# Binding a helical face of a putative pterin-4-alpha-carbinolamine dehydratase

The site on this bacterial protein, a putative pterin-4-alpha-carbinolamine dehydratase, is a largely helical surface that mixes aromatic and aliphatic side chains with hydroxyl groups and charges. A binder must cover the nonpolar parts while compensating any polar group it strips of water. All structures and effects described here are computed predictions and may not reflect real binding.

Target sequence: MEKLNQQEIQAKMTELDPSWIIFGKFLHRELLFKNFVEAFSFITAVALLAEKANHHPNWNNAYNKVVIALSTHDADGITTKDFDLAKAIDKTALKYV

Starting binder, a three-helix miniprotein of 89 residues: SSIDSLVEIVKQRVKQAADWFKWLLKNGGGGISKDDVVEIFKEIVKHTVKLLKDLFEDDDDDKELVEEVVKIFEELFKEAVKEILEEES

This is the structural model for those sequences.
């Protein structure tokens, strides 16, 4: 899987939630949930989506805050796999306010 | 990705929740009770199960897989609750 160039990335960014940014070699999004229960259920769902896709985020969680960074290590950059997972993450996040 | 790898994810999520509640019971200054833990676990299970079913039920293959994962998730949470409640006896 070849990494996307800057123009391709910018075009695909328009398909994502506006809170996604480019941070170095990563797609990056921070999510704030109402409480731990919402953050936990979100992370569990995304972990299962990622495992099914065989593509996993770099992320961390503190109580109601989830920080997600997506990149493709073997491509040393951002690929369509990162955007596909970001879309699945956006769909999951829409289940919350 | 097989059901085994999804089950491992579920086990890790349950362990993380159980460890967090053990920490709260020990360090929360008496502001959280075992009854509070049970109620929060019920909310975690309810919220997570609903989300998983909503996200994965559009594909018949995914639906059956998700139902099995949900069953295991619920069983592991019940066991974790029992362990937390019994550990202080």
């Amino acid at each position: 899987m070849e990494k996307l160039n800057q123009q391709e990335i910018q075009a695909k960014m328009t398909e994502l939630d506006p809170s996604w940014i480019i941070f170095g070699k990563f797609l990056h999004r921070e999510l704030l949930f109402k409480n731990f229960v919402e953050a936990f259920s979100f992370i569990t769902a995304v972990a299962l989506l990622a495992e099914k896709a065989n593509h996993h985020p770099n992320w961390n969680n503190a109580y109601n805050k989830v920080v997600i960074a997506l990149s493709t290590h073997d491509a040393d950059g951002i690929t369509t796999k990162d955007f596909d997972l970001a879309k699945a993450i956006d769909k999951t996040a829409l289940k919350y306010v | 990705s097989s059901i085994d790898s999804l089950v491992e994810i579920v086990k890790q999520r349950v362990k993380q929740a159980a460890d967090w509640f053990k920490w709260l019971l020990k360090n929360g200054g008496g502001g959280i009770s075992k009854d509070d833990v049970v109620e929060i676990f019920k909310e975690i299970v309810k919220h997570t199960v609903k989300l998983l079913k909503d996200l994965f039920e559009d594909d018949d293959d995914d639906k059956e897989l998700v139902e099995e994962v949900v069953k295991i998730f619920e069983e592991l949470f019940k066991e974790a609750v029992k362990e937390i409640l019994e550990e202080e006896s």

Each variant is made from the parent sequence, the best design up to that point, and compared with it.

## L52F/D62V/F77M

In mutant L52F/D62V/F77M, predicted target binding is greatly diminished. In the parent, binder Leu52 rests on target Ala45 and Leu48, binder Asp62 forms a salt bridge with target Lys52, and binder Phe77 touches target Phe40. The variant cannot be placed reliably on the target. Crowding by the new ring or loss of the charge pair could be responsible, but the mutations are not separated.

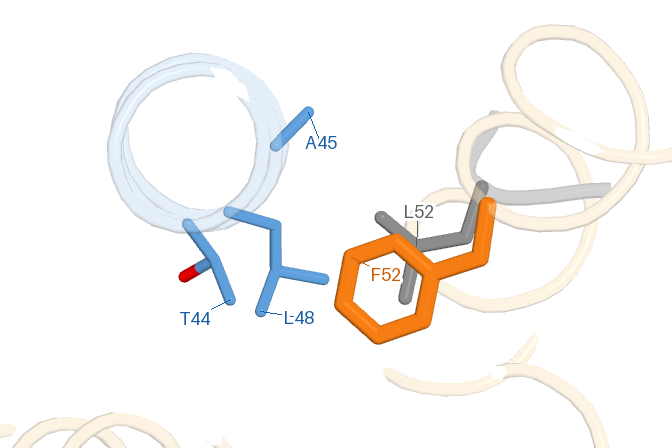
L52F beside target Thr44, Ala45 and Leu48, with the old side chain gray, the new one orange and target residues blue. Here and below, any dashes link polar atoms that lie close in one sampled model; the discussion ignores those that don't recur across predictions.

## W20Y

The complex with the binder bearing W20Y is predicted to be tighter than with the parent. Trp20, on binder helix 1, lies against target Phe36 and Tyr63, whereas the smaller, more polar tyrosine makes no persistent target contact here. The contacts therefore do not explain the gain. W20Y is carried forward.

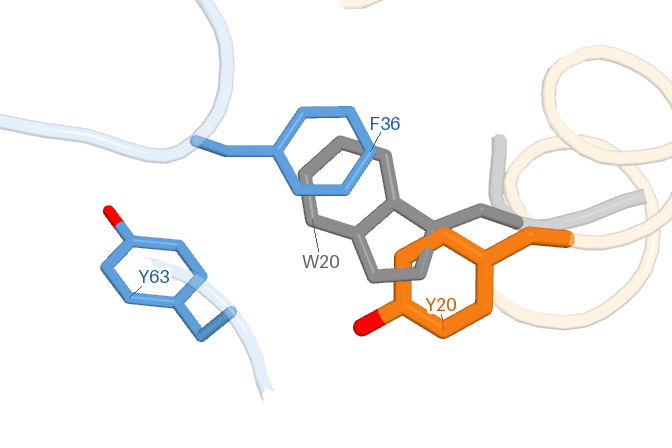
W20Y with target Phe36 and Tyr63.

## F21V/H47I/F56Y

Carrying F21V/H47I/F56Y, the binder is expected to bind much less readily. Binder Val21 loses the phenylalanine's contact with target Phe36. Binder Ile47 meets target Ser41 where the histidine met Val37, and binder Glu43 also leaves Val37, although Tyr20 gains target Tyr63. Binder Tyr56 stays on target Leu49 but brings a hydroxyl near that nonpolar side chain. Thinner coverage of target Phe36 and Val37 is one plausible cause, and the parent is kept.

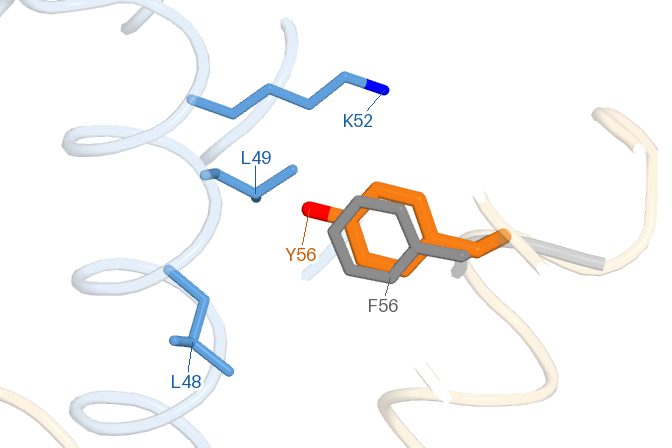
F56Y with target Leu48, Leu49 and Lys52.

## R13L

In mutant R13L, modelled target binding falls sharply, and no dependable arrangement of the complex emerges. Arg13, on binder helix 1, lies across target Phe40, Ile43 and Thr44 and hydrogen-bonds to Thr44. Arginine can cover nonpolar surface with its methylene chain while donating hydrogen bonds from its tip. Leucine has neither the reach nor the donor, which probably accounts for the loss.

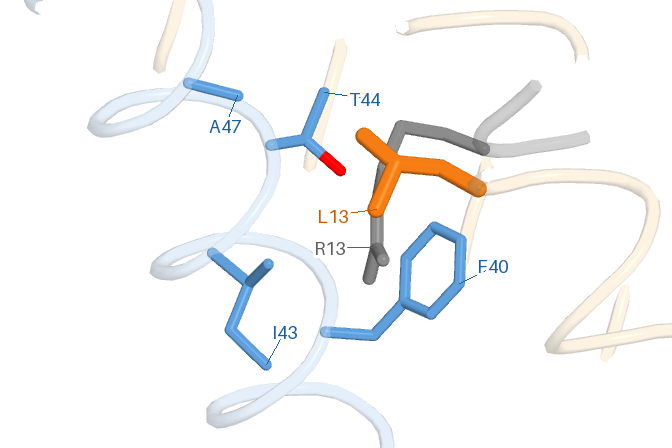
R13L with target Phe40, Ile43, Thr44 and Ala47.

## A17I/F21L/L51K

The complex bearing A17I/F21L/L51K is predicted to be far looser, with no well-defined binding mode. In the parent, binder Ala17 sits against target Phe40, binder Phe21 against Phe36, and binder Leu51 among target Ser41, Ala45, Thr92, Lys95 and Tyr96. Isoleucine may be too bulky for the alanine's place, and a lysine at 51 would put positive charge beside target Lys95. Either could contribute, as could losing the ring at 21.

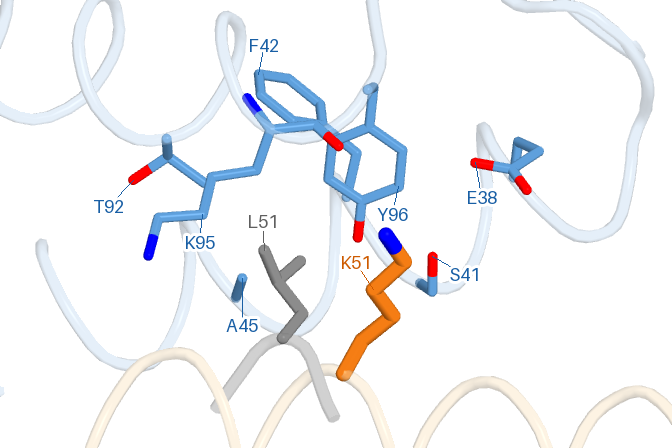
L51K with target Ser41, Ala45, Thr92, Lys95 and Tyr96.

## L55N/F77L

With L55N/F77L, the binder is expected to associate much less readily. Leu55, on binder helix 2, touches target Thr92; asparagine hydrogen-bonds to it instead and also meets target Leu49. Binder Leu77 no longer holds the contact with target Phe40. Elsewhere, binder Thr48, Asp54 and Phe56 gain interactions with target Ser41, Lys95 and Leu48, respectively. These additions do not explain the decline, although dehydrating an amide beside a leucine may cost more than the new hydrogen bond repays.

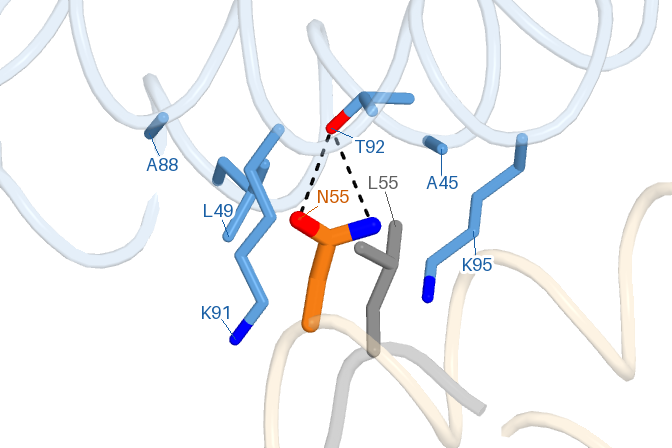
L55N with target Ala45, Leu49, Thr92 and Lys95.

## V10E/R13W/F21H

Mutant V10E/R13W/F21H shows greatly diminished binding in the prediction. Binder Val10 only grazes target Leu48, and the glutamate meets Thr44 instead. Binder Trp13 still covers target Phe40 and Ile43 and reaches Asn61, but loses the arginine's hydrogen bond to Thr44. Binder His21 remains on target Phe36, and Phe56 gains target Leu48. Meanwhile binder Ser5 leaves target Glu51 and Ile9 leaves target Ala47, suggesting that the group of mutations displaces helix 1.

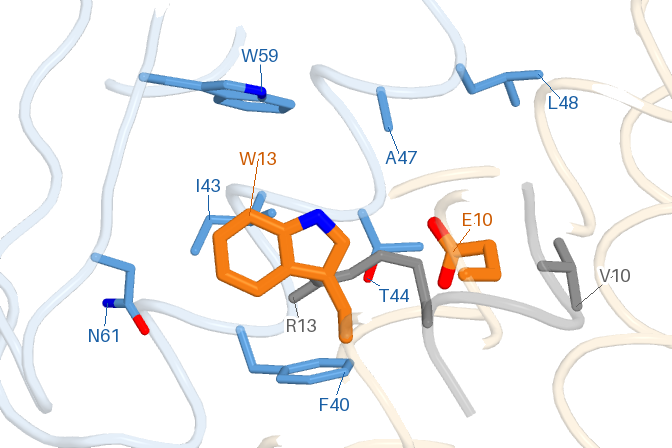
R13W and V10E with target Phe40, Ile43, Thr44, Leu48 and Asn61.

## R13I

The R13I complex is modelled as far looser than the parent's and has no reliable geometry. Like leucine, isoleucine is short and cannot hydrogen-bond through its side chain to target Thr44. Every replacement tried for binder Arg13 gives up that bond, so hydrophobicity alone seems insufficient here.

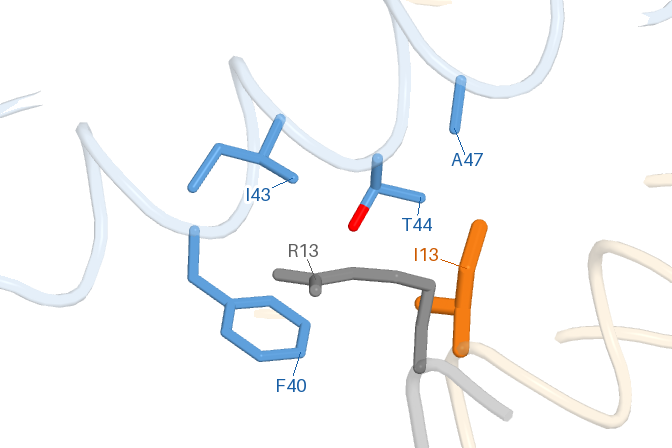
R13I with target Phe40, Ile43, Thr44 and Ala47.

## A17S/E43F/L55A

Bearing A17S/E43F/L55A, the binder is predicted to bind much less readily, and its position on the target becomes uncertain. In the parent, binder Ala17, Glu43 and Leu55 touch target Phe40, Val37 and Thr92, respectively. The mutations put a hydroxyl at a nonpolar contact, swap a charge for a bulky ring, and trim a leucine to a methyl group. Their individual costs are unknown.

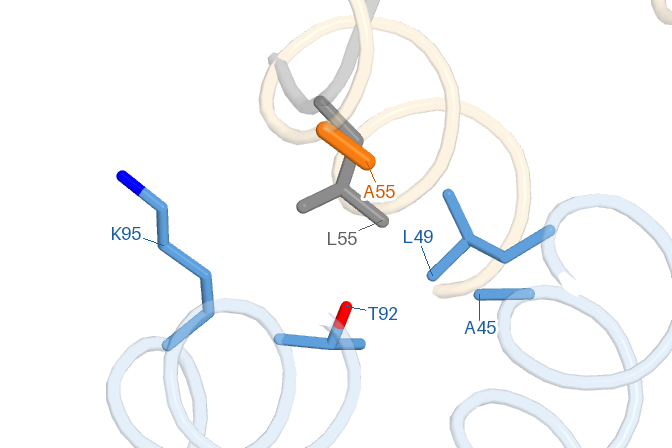
L55A with target Ala45, Leu49, Thr92 and Lys95.

## S5F

In mutant S5F, computed target binding is greatly diminished, with no trustworthy placement of the binder. Ser5, near the start of binder helix 1, lies against target Glu51 and hydrogen-bonds to it. Phenylalanine removes the hydroxyl and sets a large nonpolar ring beside the carboxylate, so a small donor appears better suited.

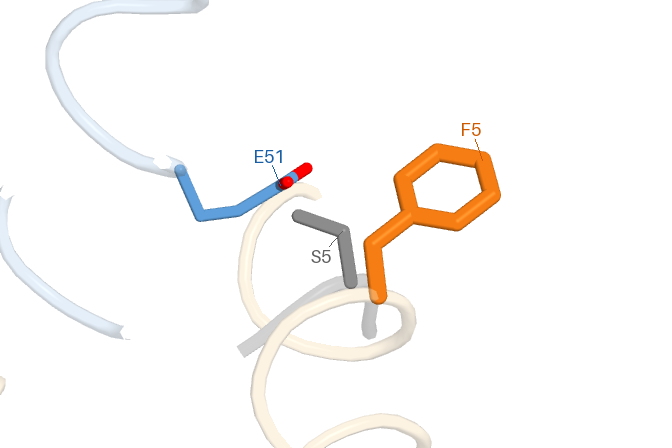
S5F laid onto the parent's pose, with target Glu51.

## I44V

The complex bearing I44V is predicted to be about as tight as the parent's. Valine at this position on binder helix 2 touches target Phe36, Val37 and Phe40, just as isoleucine does. Both are branched and nonpolar, and the extra carbon seems dispensable. With no advantage to the change, Ile44 stays.

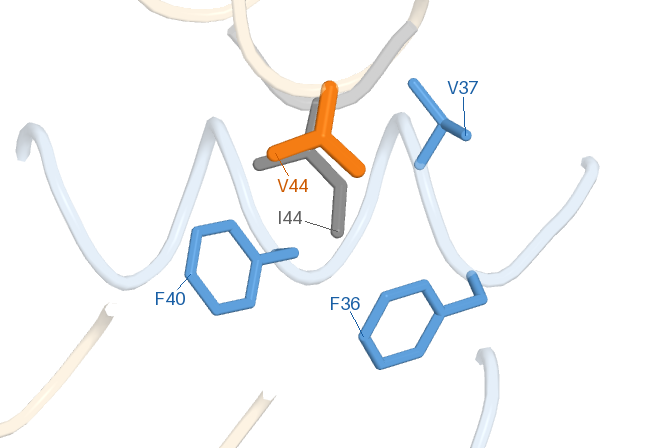
I44V with target Phe36, Val37 and Phe40.

## F77W

With F77W, the binder is expected to bind less readily. Tryptophan on binder helix 3 keeps the phenylalanine's contact with target Phe40 and adds no new partner. The contacts leave the decline unexplained, though the larger ring may be awkward to accommodate.

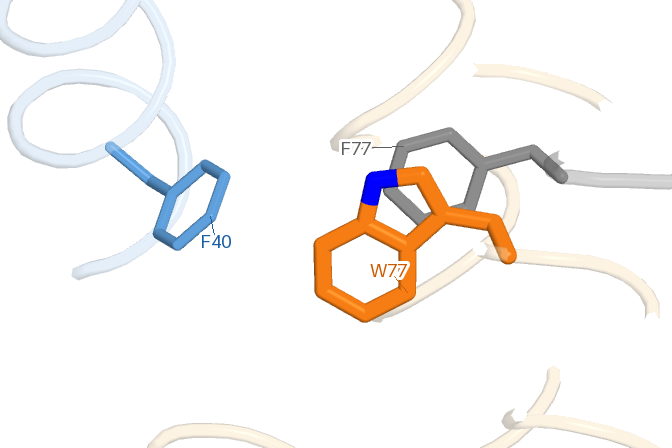
F77W with target Phe40.

## E43D/L51I/L55M

In mutant E43D/L51I/L55M, predicted target binding is diminished. Binder Asp43 retains target Val37. Binder Ile51 keeps target Lys95 and Tyr96 but loses Ser41, Ala45 and Thr92, while binder Met55 shifts from target Thr92 to Ala45 and Leu49. Neither now covers Thr92, which may contribute to the loss. Isoleucine branches closer to the backbone than leucine and need not fill the same space.

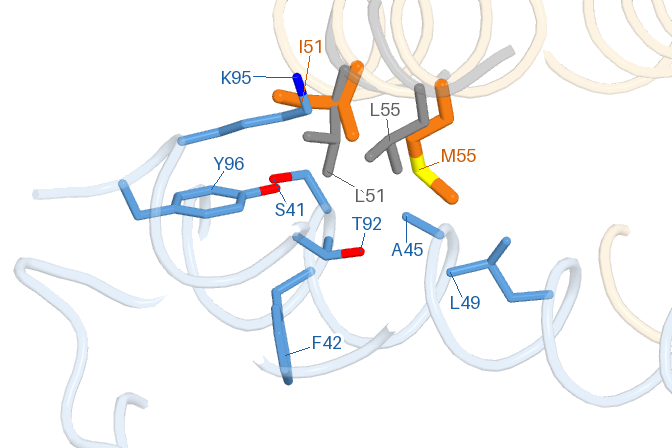
L51I and L55M with target Ser41, Ala45, Leu49, Thr92, Lys95 and Tyr96.

## L6F/F41L

The complex bearing L6F/F41L is modelled as tighter than the parent's. Binder Phe6 keeps the leucine's contacts with target Leu48 and Glu51 and extends to Lys52, and binder Phe56 gains target Leu48. Binder position 41 has no lasting target contact with either side chain. Fuller burial of target Leu48 is a reasonable explanation, but F41L could also act through the binder's own packing. Both mutations enter the parent sequence.

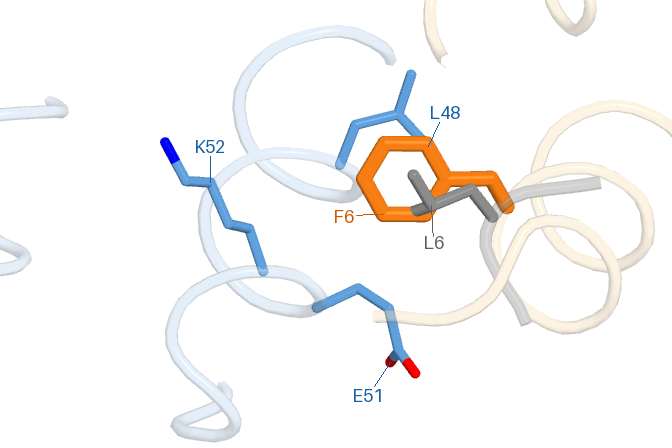
L6F with target Leu48, Glu51 and Lys52.

## I9W/I44V

Carrying I9W/I44V, the binder is predicted to bind much less readily. Binder Ile9 lies on target Ala47, Leu48 and Glu51; tryptophan keeps only Ala47 and turns toward Ile43 and Trp59. Binder Ser5 loses its hydrogen bond to target Glu51, Phe6 trades target Lys52 for Ala47, and Val69 gains target Leu48. Binder Val44 keeps the isoleucine's partners. Since I44V alone is neutral in the earlier parent, the tryptophan is the likelier cause, perhaps by shifting helix 1.

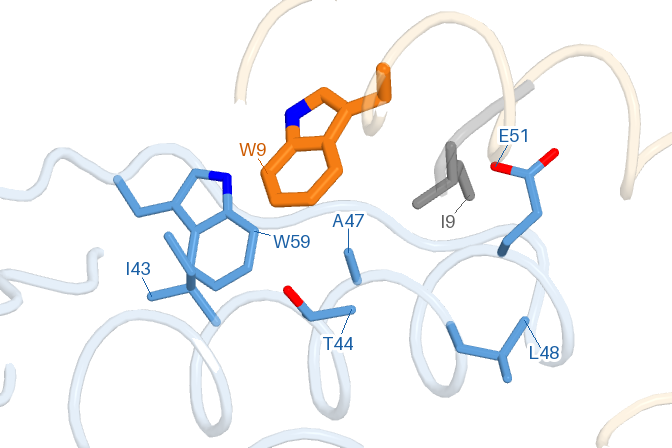
I9W with target Ile43, Ala47, Leu48, Glu51 and Trp59.

## H47A/L55V/F77M

In mutant H47A/L55V/F77M, predicted target binding is enhanced. In the current parent, binder His47 touches target Val37, Ser41 and Tyr96 and hydrogen-bonds to Ser41; alanine only brushes Val37 and Ser41. Binder Val55 keeps target Thr92 and adds Leu49. Binder Met77 lacks a steady contact with target Phe40, and Phe6 leaves target Lys52.

Among the side chains modelled at 55, valine alone touches both Leu49 and Thr92 while being nonpolar, which may help, though no mutation here is isolated. F77M also belongs to the poorly scoring L52F/D62V/F77M, so a combination cannot be taken as a verdict on each member. All three mutations are carried forward.

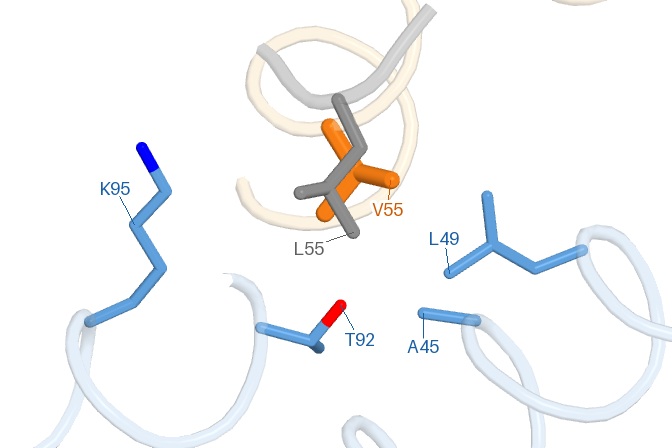
L55V with target Ala45, Leu49, Thr92 and Lys95.

## The resulting design

The best design overall carries L6F/W20Y/F41L/H47A/L55V/F77M. It is predicted to bind far better than the starting binder, with a confidently modelled interface.

Its sequence: SSIDSFVEIVKQRVKQAADYFKWLLKNGGGGISKDDVVEILKEIVKATVKLLKDVFEDDDDDKELVEEVVKIFEELMKEAVKEILEEES

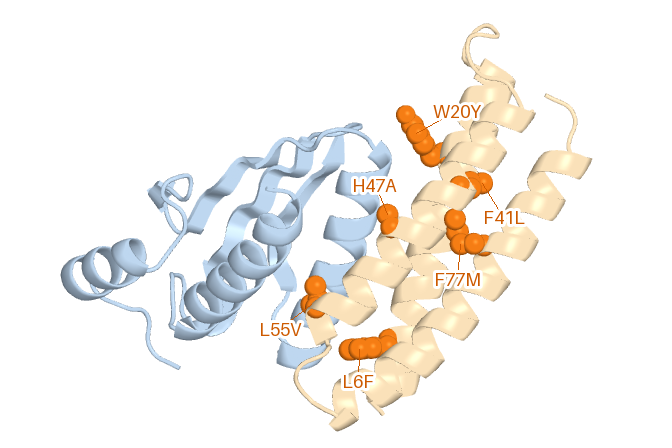
The final complex, with the target pale blue, the binder pale orange and side chains that differ from the start as orange spheres.

## What the target asks of a binder

The predictions favor a nonpolar contact surface secured by well-placed polar groups. On binder helix 1, the clearest preferences are a small hydrogen-bond donor at 5 for target Glu51 and arginine at 13, spanning target Phe40 and Ile43 and bonding to Thr44. Binder Phe6 and Ile9 cover target Leu48, Ala17 fits against target Phe40, and Tyr20 and Phe21 both meet target Phe36 in the final model.

On helix 2, the predictions favor isoleucine or valine at 44 for target Phe36, Val37 and Phe40, and leucine at 51 among target Ala45, Thr92 and Tyr96. Binder Leu52, Val55 and Phe56 continue the nonpolar surface over target Leu48 and Leu49. Binder Asp54, Asp58 and Asp62 pair with target Lys95, Lys91 and Lys52, respectively, though none is tested alone. Binder Phe73 covers target Phe40 from helix 3, while His47 and Phe77 appear replaceable, at least in combination.

The predictions disfavor nonpolar replacements for binder Ser5 or Arg13, and tryptophan at 77 and probably at 9. With less certainty, since the evidence comes from combined mutations, they also argue against charged or polar side chains at binder positions 17, 51 and 55.